# A nanobody against a GNAT family N-acetyltransferase from Vagococcus carniphilus

Target sequence: MITTLPIEEKNNFHLVVIVEGEVVGTLMLSRTNQTTMRIEQVAISKKVQGQGLGVTLIEYAEEFSSELGFQYIFLTGRESAWSFYEKLGYQGNDVVEMNGTIRIKEFNKIIRVKEMETNG

Starting nanobody (both chains are numbered sequentially): QVQLQESGGGLVQAGGSLRLSCAASGTSLSPDRAGWYRQAPGKERELVASIFREGRINYADSVKGRFTISRDNAKNTVYLQMNSLKPEDTAVYYCAVFIPVSRTVFVIELYWGQGTQVTVSS

This is the structural model for those sequences.
Amino acid sequence: MITTLPIEEKNNFHLVVIVEGEVVGTLMLSRTNQTTMRIEQVAISKKVQGQGLGVTLIEYAEEFSSELGFQYIFLTGRESAWSFYEKLGYQGNDVVEMNGTIRIKEFNKIIRVKEMETNG
Amino acid sequence: QVQLQESGGGLVQAGGSLRLSCAASGTSLSPDRAGWYRQAPGKERELVASIFREGRINYADSVKGRFTISRDNAKNTVYLQMNSLKPEDTAVYYCAVFIPVSRTVFVIELYWGQGTQVTVSS
């Protein structure tokens, strides 16, 4: 009986970024299905905000997901982050929801596009 | 101790070219990703170009067709060739590398260089 899952069978992945021995950024990736990954719980230390680490963290998550064969990323963005995700190429849906008093949207991005056709 | 040393910055006229180098020293490096970022005064640091271990490359839209990132693994060095430079390219350019901790897939150490100034005069 297998007690440890291979990476391709895992459903959750945590990304931790360390600078000078200190954790400065984190997020969680959760597998929705074989083609779709969800980014959750994005956090960047205030000490390093304004240094592009948010962009870097999301880009690394995207490349990791693409390397594993995922084609799509979804996430829920609070209103304060909508512009950030839009600048990274995420598309928000038309439905605005509430999480307590905070407005949120679902966002998605295609991170890997199969070639449509190789014309000989 | 991992250290990144940028070089190749300077003053150049618009339309000119510069080549930035980022030499890594310390232990043997096998970065999962390396890249060049830039920061103009009063602005956030932004990605310019990145290159992954398997060779995939991304560029910011503002530099596509003008800048080329490359890597020489034997010299443990990442390069940024910058052609057709414009005054808006003026910034401090930073090298960055992402080193995975060998036993944890998702623990990444990020290292920055000290920065090299690029100034493009009109």

All structures and binding effects described here are computed predictions, and none has been measured.

## p.Asn58Tyr and p.Phe106Val

In the model, p.Asn58Tyr and p.Phe106Val make the binder neither more nor less sticky toward the target. The template, meaning the best design so far, remains the starting nanobody. In CDR2, Tyr58 forfeits the asparagine's hydrogen bond to target Glu63. In CDR3, Val106 loses target Phe13 but still packs against Leu15 and Phe64, and its backbone bonds to His14 as well as Val16. These gains and losses may cancel.

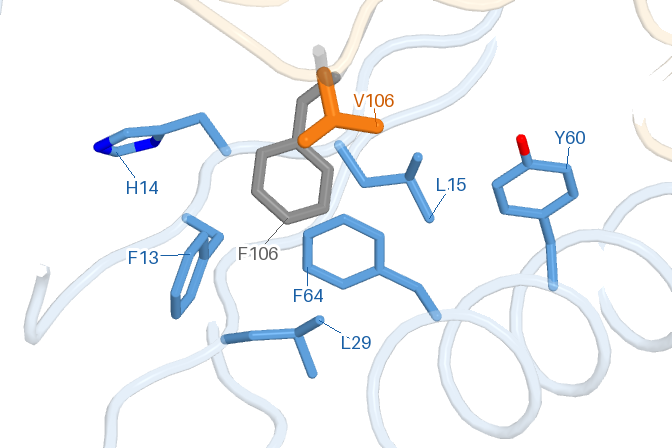
Binder p.Phe106Val near target Phe13, His14, Leu15 and Phe64, with the old side chain gray, the new one orange and target residues blue. Dashes in these pictures mark polar contacts in a single prediction; the discussion ignores those that don't recur across predictions.

## p.Phe106Trp and p.Val107Pro

Together, p.Phe106Trp and p.Val107Pro appear detrimental to predicted binding, and the template stays. The mutant has no reliable placement on the target, so its contacts are unknown. The original residues lie along a target strand, with binder Val107 against target Ile18. Tryptophan may be too bulky here, or proline may distort the strand pairing.

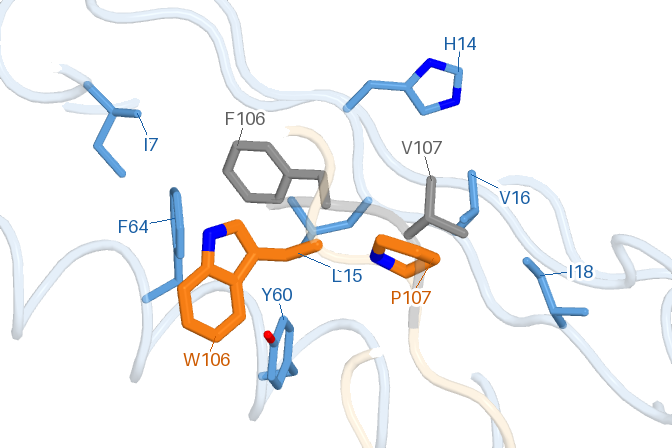
Binder p.Phe106Trp and p.Val107Pro with target Leu15, Val16, Ile18 and Phe64.

## p.Val105Tyr and p.Leu110Ile

The p.Val105Tyr and p.Leu110Ile mutant parallels the template in predicted binding and is not kept. CDR3 position 105, previously without a stable contact, gains a backbone hydrogen bond to target His14. Ile110 retains target Val17 but loses Val19 and the backbone bond to Ile18. The binder also shifts, and its Arg33 trades target Glu59 for Glu63, suggesting a different but comparable fit.

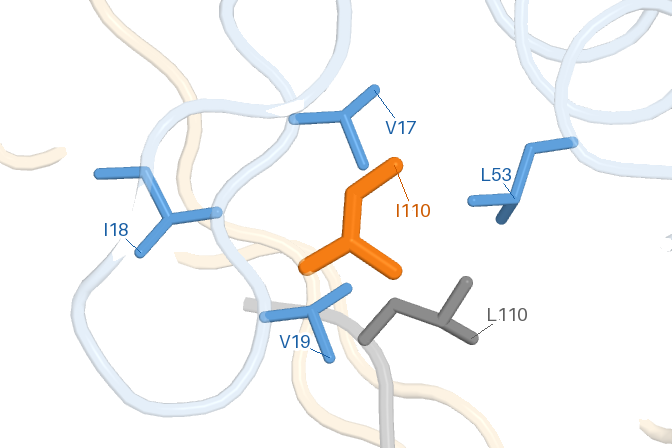
Binder p.Leu110Ile beside target Val17, Ile18 and Val19.

## p.Ile108Trp and p.Leu110Ile

The model estimates that p.Ile108Trp with p.Leu110Ile diminishes binding, so neither is adopted. No dependable pose emerges. In the template, Ile108 pairs its backbone with target Val16 and Ile18 and rests against Tyr60. Since the previous mutant tolerates Ile110, crowding by the large indole is the likelier cause.

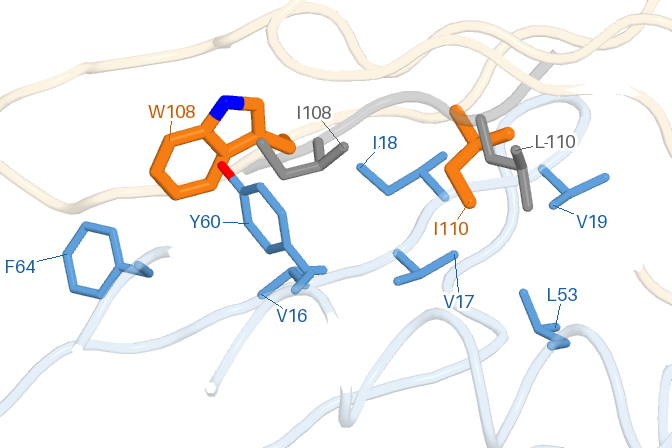
Binder p.Ile108Trp and p.Leu110Ile with target Val16, Val17, Ile18, Val19 and Tyr60.

## p.Arg56Lys and p.Ile108Phe

Combining p.Arg56Lys with p.Ile108Phe leaves predicted affinity about as it is, and the template is unchanged. In CDR2, Lys56 only grazes target Glu63, with which arginine forms a salt bridge. Phe108 preserves the strand pairing and the contact with target Tyr60, so a ring smaller than tryptophan's seems to fit.

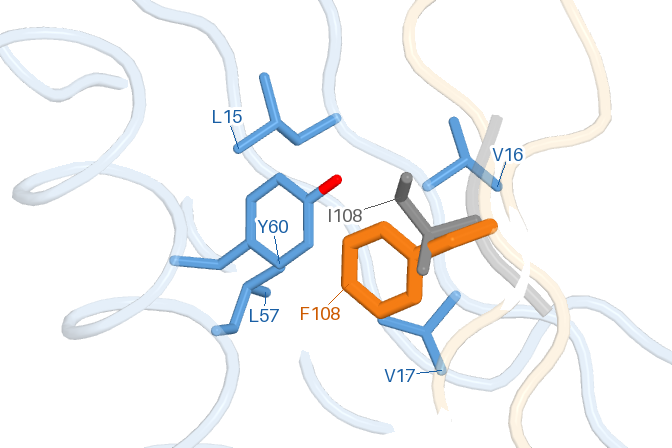
Binder p.Ile108Phe among target Leu15, Val16, Val17 and Tyr60.

## p.Phe52Leu and p.Val105Pro

The pair p.Phe52Leu and p.Val105Pro merits attention because it greatly improves predicted binding. This mutant becomes the template. In CDR2, Leu52 largely withdraws from target Glu63, which Phe52 lay against, and binder Arg33 gains a salt bridge to that glutamate. Pro105 now rests on target His14, and binder Phe106 adds a backbone bond to the same histidine. Proline may steady the loop, while the smaller leucine may open access to the carboxylate. Their shares cannot be separated.

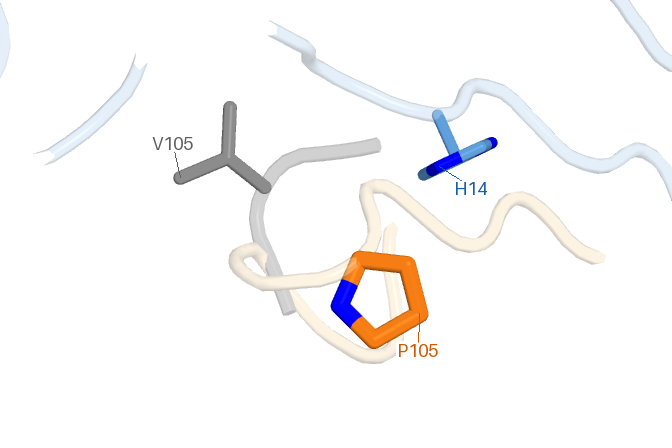
Binder p.Val105Pro beside target His14, with the old binder superimposed on the new pose.

## p.Pro100Phe and p.Thr104Asp

As modelled, p.Pro100Phe and p.Thr104Asp render the binder stickier toward the target, and both enter the template. CDR3 position 100 has no lasting contact before or after. Asp104, unlike the unengaged threonine, forms a salt bridge with Lys10 in a target loop. Binder Arg103 settles against target Ile7, although Pro105 leaves target His14. The new charge pair is a plausible explanation, but Phe100 could contribute through loop shape.

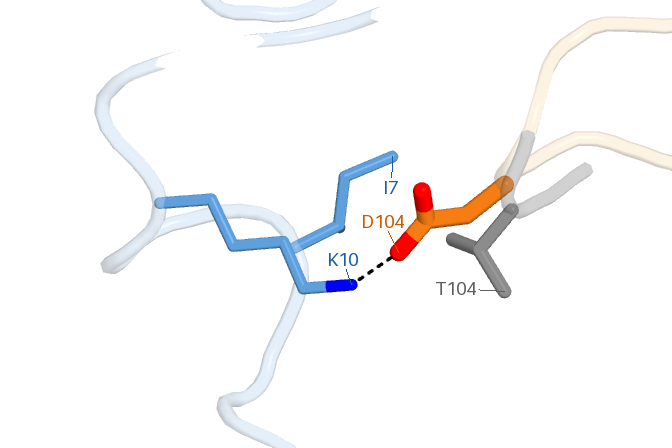
Binder p.Thr104Asp near target Ile7 and Lys10.

## p.Glu54Ser and p.Phe106Leu

The mutations p.Glu54Ser and p.Phe106Leu appear unfavorable for predicted binding and are dropped. CDR2 position 54 makes no consistent contact in either form. Leu106 keeps its backbone bonds and target Leu15 and Phe64, but loses Tyr60, which Phe106 reaches in this template. Binder Arg103 also leaves target Ile7. Leucine may fill the site between strand and helix less well than a flat ring.

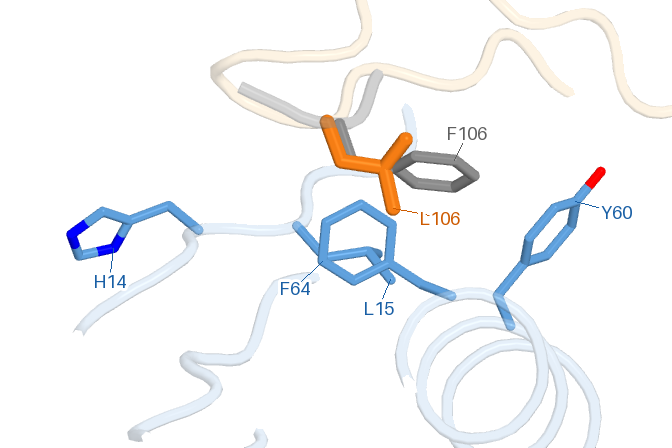
Binder p.Phe106Leu with target His14, Leu15, Tyr60 and Phe64.

## p.Asp32Val and p.Glu109Ile

Predicted binding of the p.Asp32Val and p.Glu109Ile mutant falls far below that of the template, which stands. In CDR1, Asp32 packs against and hydrogen-bonds to target Tyr60, whereas Val32, with no polar side-chain group, disengages. Binder Phe98 loses that tyrosine too. CDR3 position 109 merely brushes target Ile18 either way, so suspicion falls on position 32, despite the aspartate's proximity to the like charge of target Glu63.

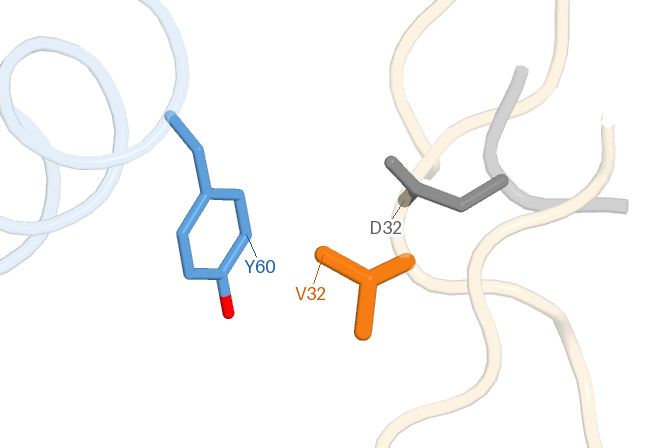
Binder p.Asp32Val near target Tyr60.

## p.Arg103Ser and p.Leu110Ile

By the model's estimate, p.Arg103Ser and p.Leu110Ile scarcely change binding, and they are not retained. The short Ser103 nearly loses target Ile7. Ile110 keeps the backbone bond to target Ile18 while exchanging Val19 and Leu53 for Val17. The long arginine side chain thus seems dispensable in this setting.

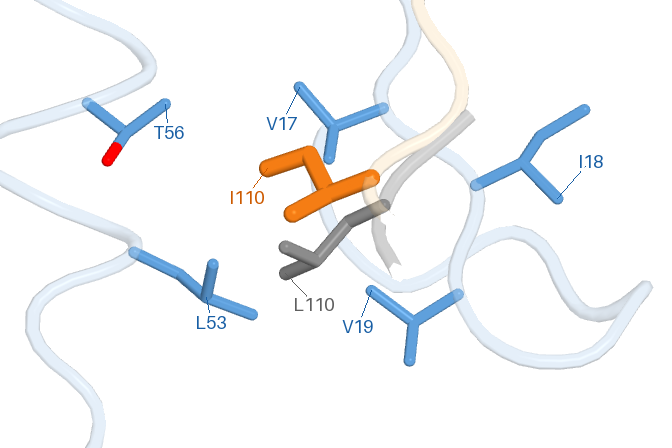
Binder p.Leu110Ile with target Val17, Ile18, Val19 and Leu53.

## p.Arg56Tyr and p.Phe98Val

Introducing p.Arg56Tyr and p.Phe98Val sharply weakens predicted affinity, so the template holds. Tyr56 gives up the salt bridge to target Glu63 and lies against Lys114 instead. In CDR3, Val98 still touches target Tyr60 but no longer Thr56. Losing both a positive charge and a bulky side chain probably suits this acidic helix poorly. The tolerated Lys56 also lacks the bridge, but it keeps the charge.

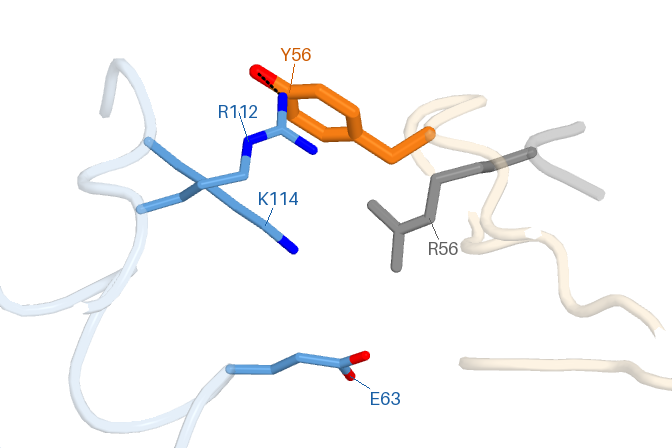
Binder p.Arg56Tyr with target Glu63, Arg112 and Lys114.

## p.Phe98Val and p.Phe106Leu

The combination of p.Phe98Val and p.Phe106Leu is of interest because it impairs predicted binding. It is set aside. Val98 again loses target Thr56, while Leu106 this time keeps all of the phenylalanine's partners, including target Tyr60. Smaller side chains may touch the same residues yet bury less surface. The loss is milder than in the preceding mutant, hinting that Tyr56 adds a cost of its own.

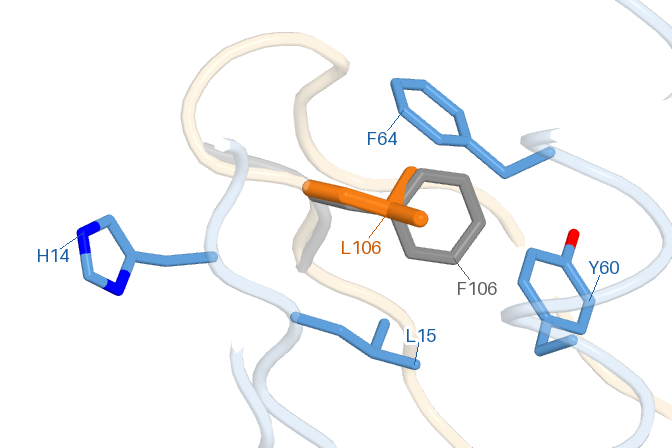
Binder p.Phe106Leu against target His14, Leu15, Tyr60 and Phe64.

## p.Asp104Ser and p.Phe106Val

In the prediction, p.Asp104Ser and p.Phe106Val leave the binder less sticky toward the target, and the template remains. Ser104 reduces the salt bridge with target Lys10 to a hydrogen bond, and Val106 falls short of target Tyr60. Val106 is tolerated in the first mutant, whose template lacks that Tyr60 contact. The cost here may therefore reflect the changed setting, the missing charge, or both.

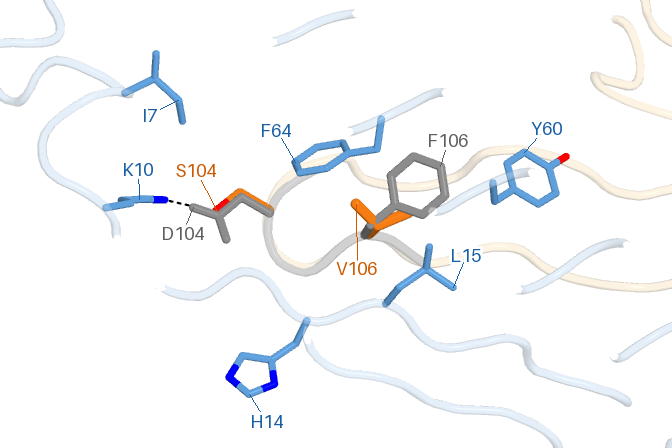
Binder p.Phe106Val and p.Asp104Ser with target Lys10, Leu15, Tyr60 and Phe64.

## p.Asp32Ser and p.Phe106Ser

Paired, p.Asp32Ser and p.Phe106Ser appear highly detrimental to modelled binding and are discarded. Ser32, though polar, fails to hold target Tyr60. Ser106 gains a hydrogen bond to that tyrosine, involving backbone, but gives up its packing on the target and its bond to His14. Binder Asp104 also parts from target Lys10. New polar contacts seem a poor substitute for the lost nonpolar burial.

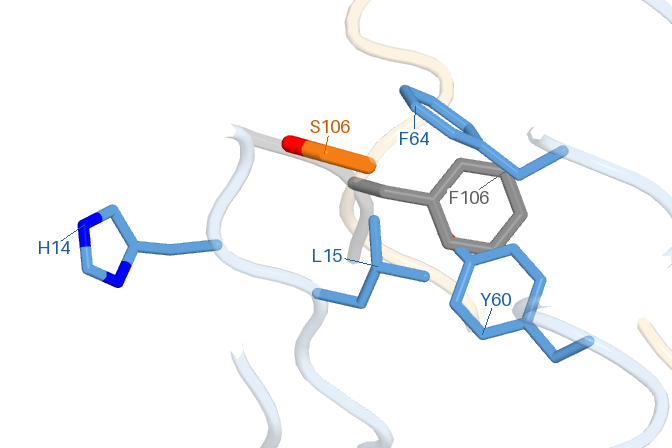
Binder p.Phe106Ser near target His14, Leu15, Tyr60 and Phe64.

## p.Arg33Tyr and p.Arg103Gly

The p.Arg33Tyr and p.Arg103Gly mutant is predicted to bind far less well than the template, which is kept. In CDR1, Arg33 forms salt bridges with target Glu59 and Glu63. Tyr33 packs against target Thr56 and Tyr60 and hydrogen-bonds to Glu59, but offers no countercharge. Gly103 loses target Ile7. Since Ser103 is tolerated, position 33 is the likelier cause, although glycine may also loosen CDR3.

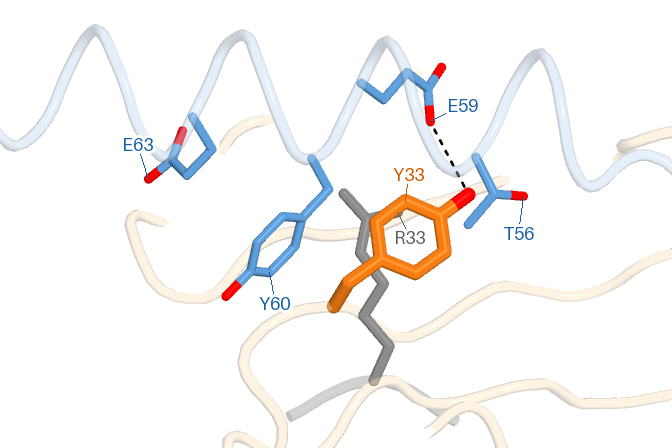
Binder p.Arg33Tyr with target Thr56, Glu59, Tyr60 and Glu63.

## p.Ile108Val and p.Leu110Tyr

The model indicates that p.Ile108Val with p.Leu110Tyr boosts binding, and this mutant becomes the template. Val108 preserves the strand pairing and target Tyr60 while adding Val17. Tyr110 keeps the leucine's contacts with target Ile18, Val19 and Leu53, also covers Val17, and hydrogen-bonds to Gln51. Framework Trp112 now meets target Val19 and Val48. Tyrosine seems suited to a greasy patch with a polar rim, though neither mutation is tested alone.

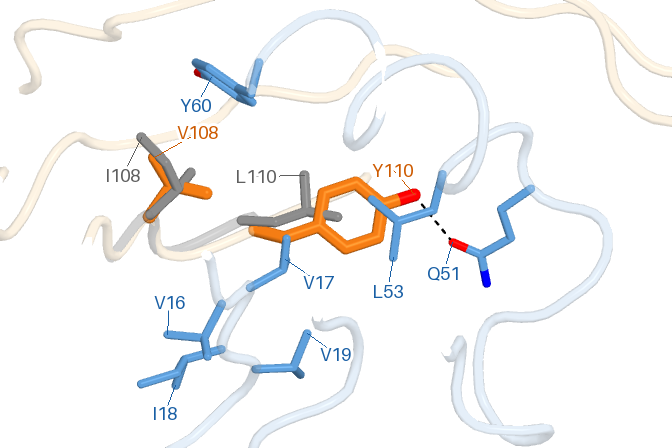
Binder p.Leu110Tyr and p.Ile108Val with target Val17, Val19, Gln51, Leu53 and Tyr60.

## p.Asp32Val and p.Phe98Leu

Adding p.Asp32Val and p.Phe98Leu greatly weakens predicted affinity, and neither is carried forward. The model cannot place this mutant with confidence. In the template, both binder residues engage target Tyr60, and Phe98 also covers target Leu53 and Thr56. Disturbing them together may undo the grip on the helix.

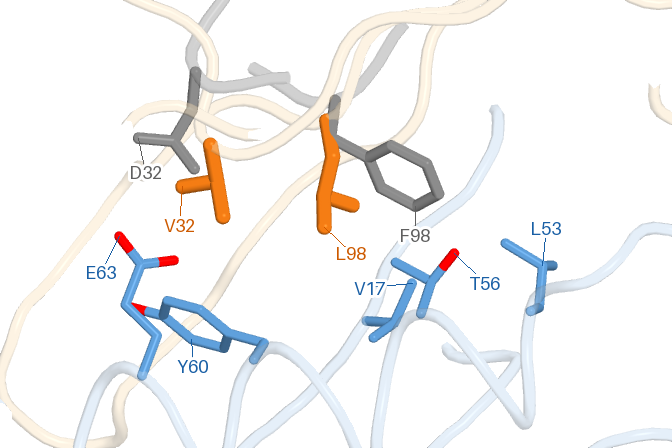
Binder p.Phe98Leu and p.Asp32Val with target Leu53, Thr56 and Tyr60.

## p.Phe106Leu and p.Val108Leu

The mutant with p.Phe106Leu and p.Val108Leu is notable because it severely impairs predicted binding. The template stays. Leu106 loses target Tyr60, while Leu108 keeps the valine's contacts and adds target Leu15. Binder Arg33 loses its bridge to target Glu63, and binder Arg103 and Asp104 leave target Ile7. The strand pairing survives, so these contacts only partly explain so large a drop.

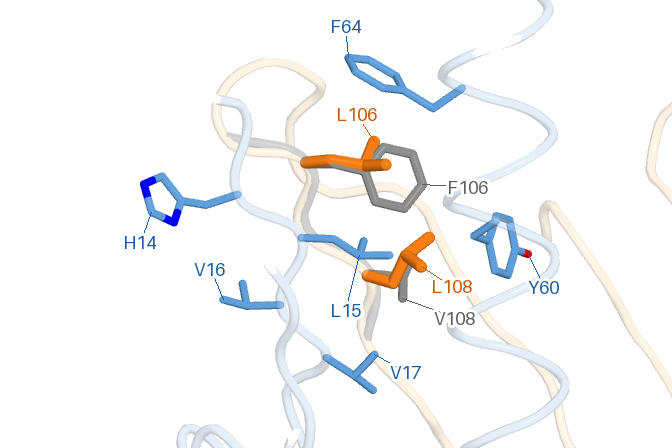
Binder p.Phe106Leu and p.Val108Leu with target Leu15, Val16, Val17, Tyr60 and Phe64.

## The resulting design

The best design carries p.Phe52Leu, p.Pro100Phe, p.Thr104Asp, p.Val105Pro, p.Ile108Val and p.Leu110Tyr. Its interface is modelled with confidence, and it is predicted to bind far better than the starting nanobody.

Final sequence: QVQLQESGGGLVQAGGSLRLSCAASGTSLSPDRAGWYRQAPGKERELVASILREGRINYADSVKGRFTISRDNAKNTVYLQMNSLKPEDTAVYYCAVFIFVSRDPFVVEYYWGQGTQVTVSS

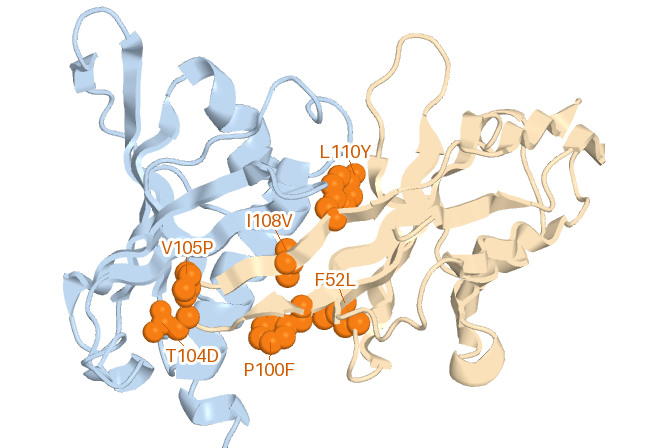
The final complex, with the target pale blue, the binder pale orange and the side chains that differ from the start as orange spheres.

## What the target asks of a binder

The predictions favor a CDR3 whose backbone, at positions 106, 108 and 110, pairs with the target strand from His14 to Ile18. The preferred side chains are phenylalanine at 106, against target Leu15, Tyr60 and Phe64, and a compact valine at 108 together with tyrosine at 110, which reaches target Gln51. Proline at 105, which arrives with Leu52, and aspartate at 104, facing target Lys10, accompany predicted gains.

On the target helix, the predictions favor binder Asp32 and Phe98 around Tyr60, with Arg33 and a positive residue at 56 opposite the acidic Glu59 and Glu63. They disfavor replacing Asp32, trading those positive charges for tyrosine, or shrinking Phe98 or Phe106 in the improved designs. Tryptophan at 106 or 108 and proline at 107 also look risky. Because every mutant carries a pair of mutations, each single-position preference remains an inference.